# Antibody variants against a HicB family antitoxin

The target is a type II toxin-antitoxin system HicB family antitoxin from Dyadobacter.

Target sequence: MKKPKIVLEVIKEEDGFSAIADIDDKFIGTQGDNMDELKQNILEVVNLTFSEDGFTYSIDEIELRLPIEKPETLLH

Starting antibody Fv, numbered sequentially along each chain: VH: QVQLVQSGAEVKKPGASVKVSCKASGYTFTNSYMHWVRQAPGQGLEWMGRINANKGTTKYAPRLQDRVTMTRDTSTSTVYMELSSLRSEDTAVYYCARSDFSLPASMDYWGQGTTVTVSS VL: DVVMTQSPLSLPVTLGQPASISCKSSQSLQLTKGISMLNWFQQRPGQSPRRLIYEASKRDSGVPDRFSGSGSGTDFTLKISRVEAEDVGVYYCMQGRHMRPTFGQGTRLEIK

The predicted pose of the binder on its target:
């Protein structure tokens, strides 16, 4: 069994962040009030999700796709 | 099995404070949020706030943020909610409710409720 | 905050007949394709709320299959295919998509 690559999409919220992914038919999602909390929660949820499959992740094995600041139409 | 056991009923006078406890068992306490939700007599559910049981960080409903404090003790797996400057409209049943850190699972287990009565 | 609006607020039902409860949100609850962050809770008289449905349509463990949830985005429905006496209580929707959860007003289900 191949250890899945973990890539989460980060979504900016009004007062925090959400992170989501679909990996091997498993939905992973969490949130945090700031990036430090988000990263800590991500690590807990990923390891909880994949422990039954015998995998353990460190934070550097988890890739975050951070939100790109949207160009405002006013910037052209 | 997951259990959330809350402290007993309280009767308070206006201007006092109340501190309600919620002791968790049957799961890893630090992998979760604990929410507090209250219900005034004959009314619906009002979210008060939550605490990250791992970090101890909090988010409060704006209406209550000046009066509510949530803390936790990881050695006893217990969360506390303190509401100060009590008013008669704070009379309610106060519930703790767990969420693990996973979206979309939210408030999957609830405590039995703690009745707080504020009367002059 | 996201406003959750339930209808009806009072729902008298004959035993064995279906019941349907609507919940509408002021903002989309869609997290990703196929996942909306809408929960349904049951509160029996004198009891704590119990989660019935999460992700708009997934039943919690131990919830009878006569309960079903549907909808996405902003419009959601809880259905009970055949109401039983034990179903008496108040039903709440709650959104978990946005950082501060909010509840609908509740729908009181009664046997007539």

All structures and binding effects described here come from computation, not measurement.

## What does heavy F101→H + heavy L103→D do?

The variant ranks lower than the starting design. Both positions sit in CDR-H3. Heavy F101 lies against target helix residues N41 and E44 while its backbone hydrogen-bonds to target T30. Heavy L103 pairs its backbone with target G29 and rests along the strand from G29 to Q31.

The variant has no reliable pose, so its contacts are unknown. Making both hydrophobic side chains polar may weaken their packing, but the two effects cannot be separated.

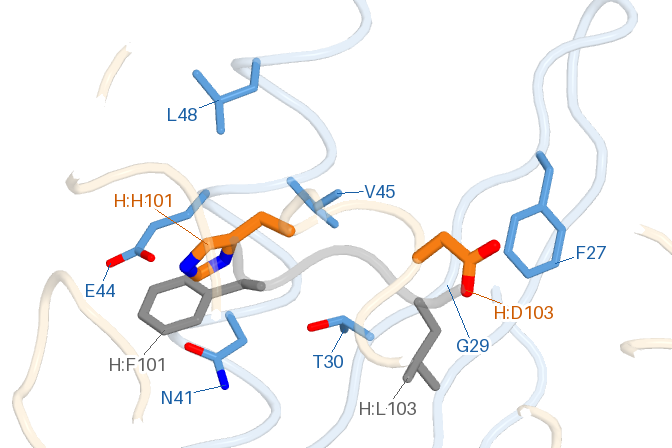
Heavy F101→H + heavy L103→D, with old side chains in gray, new ones in orange and target residues, including G29, T30, N41 and E44, in blue. Here and below, any dashes link polar atoms that lie close in one sampled model; only those that persist from model to model count as bonds in the text.

## How does heavy F101→P fare?

It is predicted to bind far worse than the start, and the calculation cannot place it with confidence. Proline lacks phenylalanine's reach toward target N41 and E44. It also restricts the backbone and has no amide hydrogen, so it could disrupt the bond to target T30 as well.

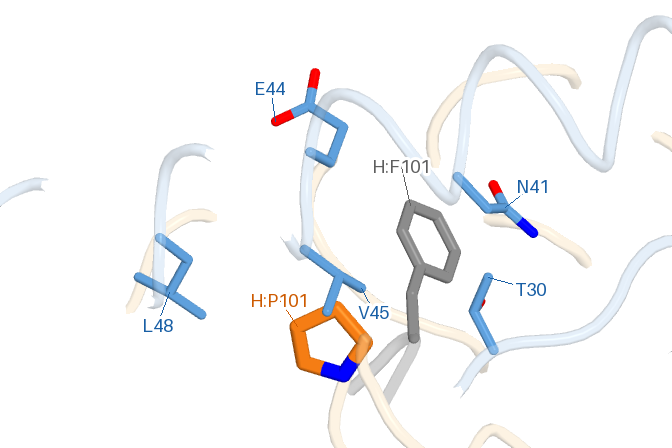
Heavy F101→P laid onto the earlier design's pose, near target T30, N41 and E44.

## What about heavy N31→S + heavy L103→D + light M99→S?

This combination scores far below the start. Heavy N31 in CDR-H1 only grazes target E44, whereas heavy L103 lies along the target strand and light M99 in CDR-L3 touches target D15, Q31 and D33.

No dependable structure shows what replaces these contacts. Heavy L103→D appears in both this variant and the first, which suggests a cost to burying a charge against the strand, although neither isolates it.

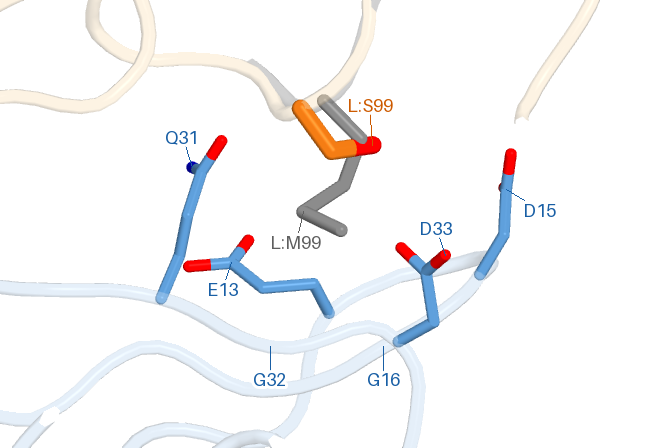
Light M99→S laid onto the earlier design's pose, near target E13, D15, Q31 and D33.

## Where does heavy N31→D + heavy Y33→R rank?

It ranks lower than the start. In CDR-H1, heavy Y33 hydrogen-bonds to target E37 and N41. Arginine might seem suited to this acidic area, but its flexible chain may not reproduce the geometry of tyrosine's ring and hydroxyl. Aspartate at heavy 31 could also repel target E44. The variant's pose is too uncertain to check either idea.

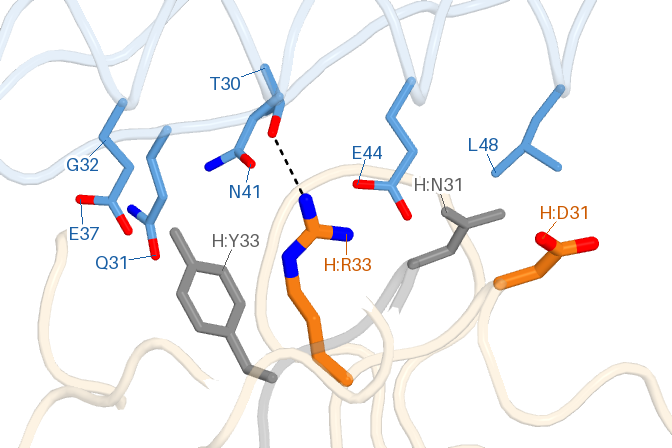
Heavy N31→D + heavy Y33→R, with target residues including E37, N41 and E44.

## What is the effect of heavy K55→D + light L31→M?

The predicted effect is strongly negative, so the start remains the best design so far. Heavy K55 in CDR-H2 rests against target E37 and Q40, and light L31 in CDR-L1 meets the hydrophobic target residues I20 and F27.

Methionine keeps the hydrophobic character, while aspartate brings a negative charge toward an acidic helix. The charge reversal seems the likelier cause, but no trustworthy pose supports that inference.

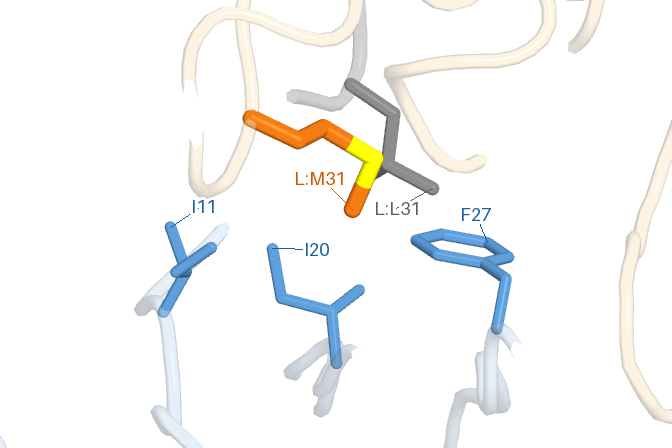
Light L31→M beside target I11, I20 and F27.

## What happens with heavy T57→N?

The calculation favors it over the start, and it becomes the best design so far. Threonine at this CDR-H2 position hydrogen-bonds to target E37. Asparagine keeps that partner and also bonds to target D33, while nearby heavy N52 gains a hydrogen bond to target E37.

Asparagine's amide reaches farther than threonine's hydroxyl and can donate more hydrogen bonds, which probably helps it bridge the acidic side chains.

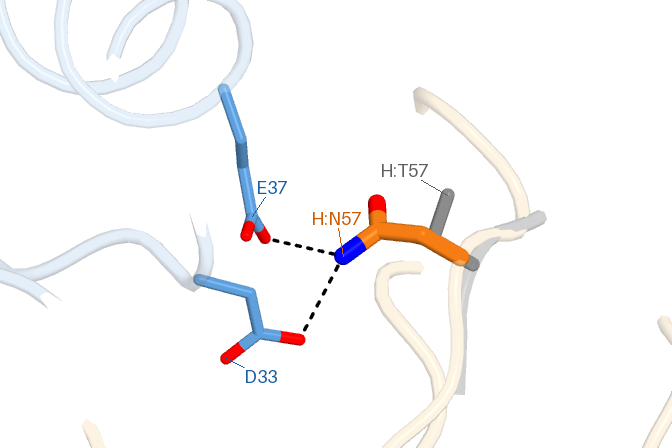
Heavy T57→N with target D33 and E37.

## How does heavy Y33→P + light S28→T compare?

It ranks far lower than the best design so far. In that design, heavy Y33 hydrogen-bonds to target E37, N41 and the backbone of Q31, while light S28 in CDR-L1 makes no lasting contact.

The variant cannot be positioned reliably. Proline can supply none of tyrosine's side-chain bonds and may distort the loop, making it a more plausible cause than the mild light-chain substitution.

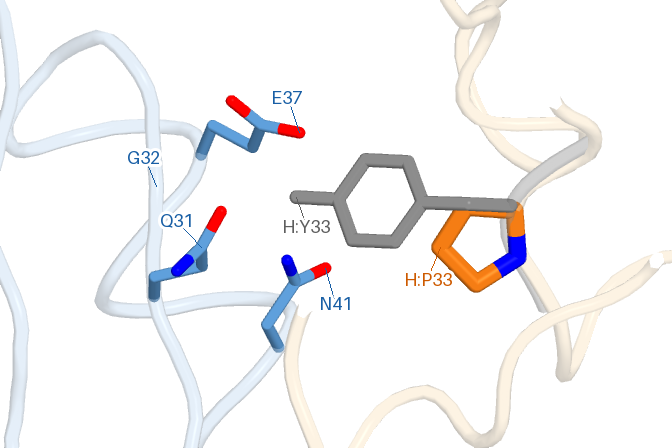
Heavy Y33→P laid onto the earlier design's pose, near target Q31, G32, E37 and N41.

## What comes of heavy R50→G + heavy N57→I + heavy P104→L?

The calculation strongly disfavors this variant relative to the best design so far. Glycine removes the side chain that forms heavy R50's salt bridge to target D33, and isoleucine cannot make heavy N57's hydrogen bonds to target D33 and E37. In CDR-H3, leucine replaces a rigid proline that sits against target T30 and Q31.

Stripping CDR-H2 of partners for the target's acids could explain the drop, though no clear pose emerges and any of the substitutions may contribute.

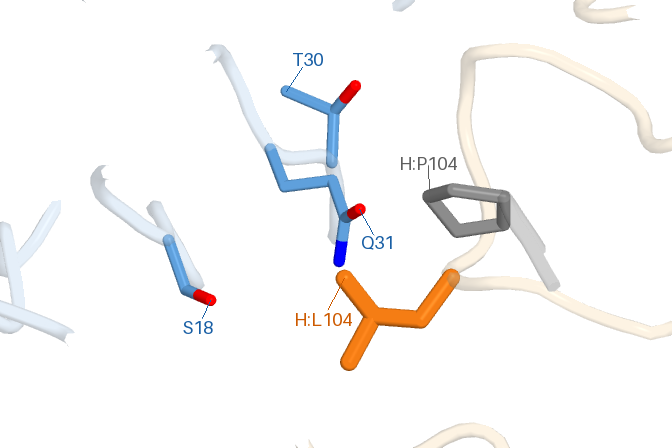
Heavy P104→L laid onto the earlier design's pose, near target S18, T30 and Q31.

## What does heavy F101→H do alone?

It is predicted to bind worse than the best design so far. Histidine keeps the backbone bond to target T30 and the packing against target N41 and E44, and adds hydrogen bonds to both. Heavy N31 also settles against target E44, and heavy L103 regains its backbone pairing and packing with target G29.

Meanwhile, heavy N52 loses a hydrogen bond to target N41, and heavy P104 loses contact with target Q31. The contacts do not clearly explain the result, a reminder that added hydrogen bonds need not improve a design.

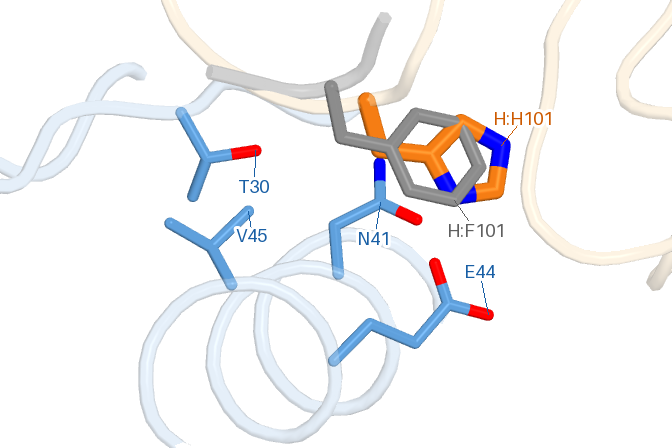
Heavy F101→H with target T30, N41, E44 and V45.

## Does heavy M107→L + light M99→S change the ranking?

It ranks about level with the best design so far and is not carried forward. Heavy 107 in CDR-H3 has no persistent target contact with either side chain. Light S99 trades methionine's packing against target E13 and Q31 for a hydrogen bond to target D15.

Elsewhere, heavy N31, K55 and L103 gain hydrogen bonds to target E44, Q40 and G29, respectively. Heavy N52 loses its bond to target N41, and heavy P104 its contact with target Q31. The gains and losses may roughly cancel.

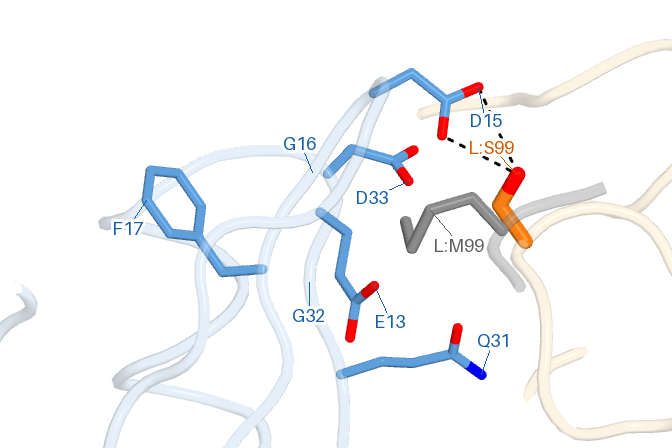
Light M99→S with target residues including E13, D15 and Q31.

## How does light Q27→L + light R100→Y fare?

The pair scores far below the best design so far. Light 27 in CDR-L1 makes no stable target contact before or after. Light R100 in CDR-L3 forms a salt bridge with target D15, and tyrosine puts no lasting contact in its place.

Light M99 also loses its packing against target E13 and Q31, and heavy N52 its bond to target N41, although light R97 gains a backbone hydrogen bond to target Q31. The lost charge pair is the likeliest cause, perhaps because it holds CDR-L3 in position.

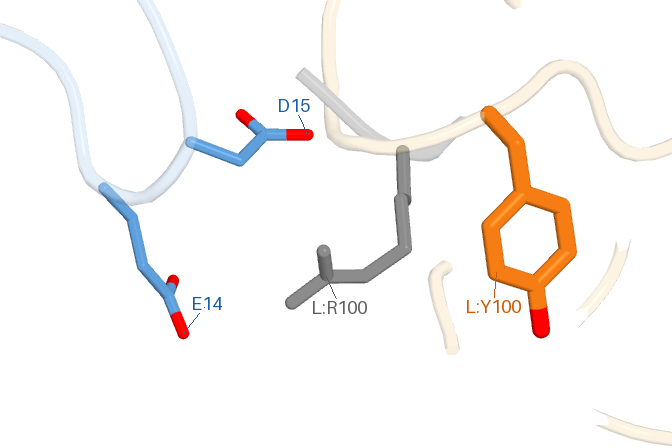
Light R100→Y beside target E14 and D15.

## What about heavy Y33→K + heavy T58→Y + light L31→V?

Against the best design so far, the predicted effect is large and negative. Heavy K33 only brushes target T30, giving up tyrosine's hydrogen bonds to target Q31, E37 and N41. Heavy N52 loses its bond to target N41, and heavy K55 its contact with target Q40.

The other substituted positions change little: heavy 58 in CDR-H2 still skims target D33, and light V31 still meets target I20 and F27. That points to the missing heavy Y33, without isolating it.

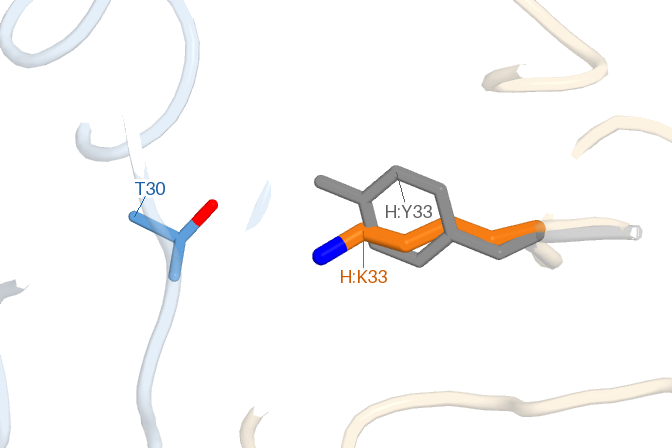
Heavy Y33→K near target T30, with the old binder laid onto the new pose.

## Where does heavy F101→Y + light G34→L rank?

It ranks higher, and both substitutions join heavy N57 in the best design so far. Like phenylalanine, heavy Y101 bonds through its backbone to target T30 and lies against target N41 and E44. Light 34 in CDR-L1 has no consistent target contact as glycine or leucine.

The contacts do not explain the gain. Replacing glycine might steady the loop, but either substitution could be responsible.

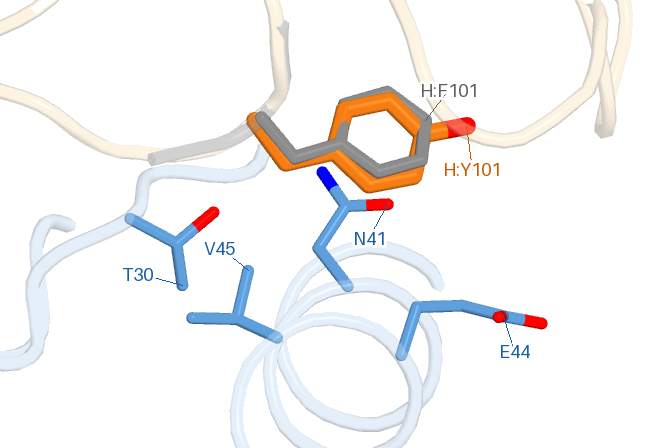
Heavy F101→Y with target T30, N41, E44 and V45.

## What happens with heavy Y101→H + light L31→I + light T32→E?

This variant is predicted to bind better and becomes the best design so far. Heavy H101 keeps tyrosine's contacts and adds hydrogen bonds to target N41 and E44. Light I31 reaches target I11 as well as I20 and F27. Light E32 rests against target I20, where threonine only grazes I20 and F27.

In addition, heavy K55 gains a salt bridge to target D36, heavy Y33 presses against target Q31, and light L34 meets target D22. Histidine alone is disfavored against phenylalanine in an earlier variant, so the gain may come from CDR-L1 or from the combination.

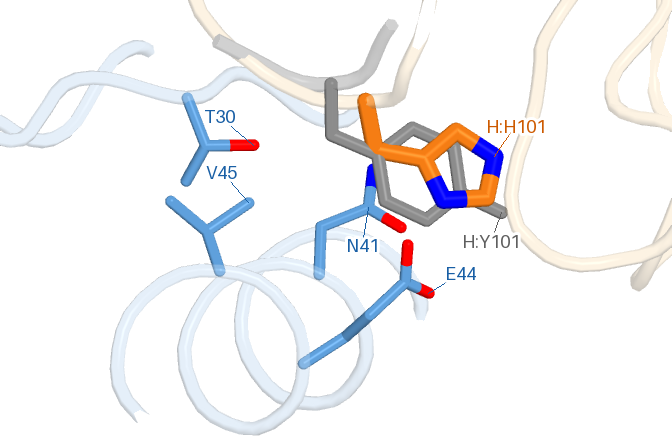
Heavy Y101→H with target T30, N41, E44 and V45.

## What is the effect of light I31→L?

The predicted effect is about neutral, and the best design so far keeps isoleucine. Leucine loses the contact with target I11 but retains I20 and F27. Reaching I11 therefore seems to matter little, and light L31→I is unlikely to explain the preceding gain.

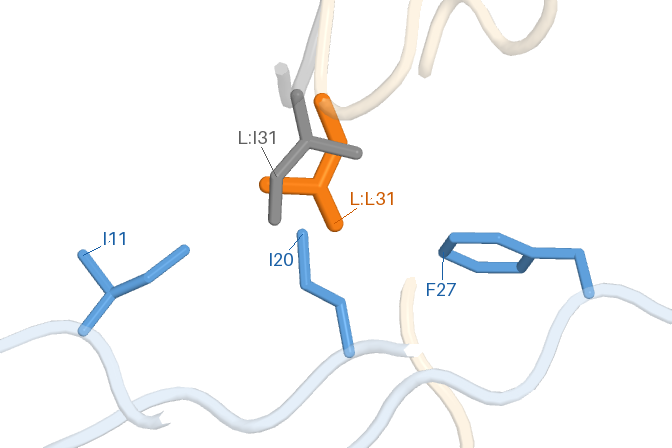
Light I31→L beside target I11, I20 and F27.

## What the predictions favor

The best design overall carries heavy T57→N + heavy F101→H + light L31→I + light T32→E + light G34→L. It ranks far higher than the start, and its interface is predicted with confidence.

Its sequence: VH: QVQLVQSGAEVKKPGASVKVSCKASGYTFTNSYMHWVRQAPGQGLEWMGRINANKGNTKYAPRLQDRVTMTRDTSTSTVYMELSSLRSEDTAVYYCARSDHSLPASMDYWGQGTTVTVSS VL: DVVMTQSPLSLPVTLGQPASISCKSSQSLQIEKLISMLNWFQQRPGQSPRRLIYEASKRDSGVPDRFSGSGSGTDFTLKISRVEAEDVGVYYCMQGRHMRPTFGQGTRLEIK

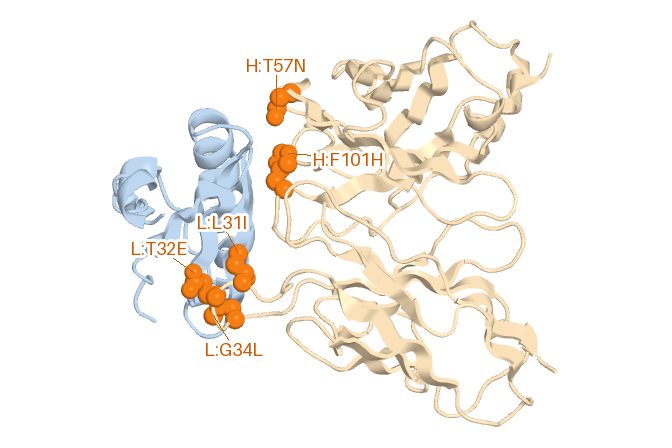
The whole final complex, with the target in pale blue, the binder in pale orange and side chains that differ from the start as orange spheres.

The predictions favor positive charges and hydrogen-bond donors facing the target's acids. Heavy R50, K55 and K59 pair with target D33, D36 and D15, respectively, and light R97 and R100 with target E13 and D15. Asparagine at heavy 57, bridging target D33 and E37, is the only substitution shown to be favored on its own. Tyrosine is preferred at heavy 33, where it bonds to target E37 and N41.

In CDR-H3, the calculation favors an aromatic ring at heavy 101, with the choice of ring apparently depending on context, and leucine at heavy 103 along the target strand. CDR-L1 covers target I20 and F27 with mostly hydrophobic side chains, and isoleucine and leucine serve about equally at light 31.

The clearest thing to avoid is proline at heavy 101. Evidence from combined substitutions also argues against aspartate at heavy 55 or 103, and against replacing heavy Y33, heavy R50 or light R100.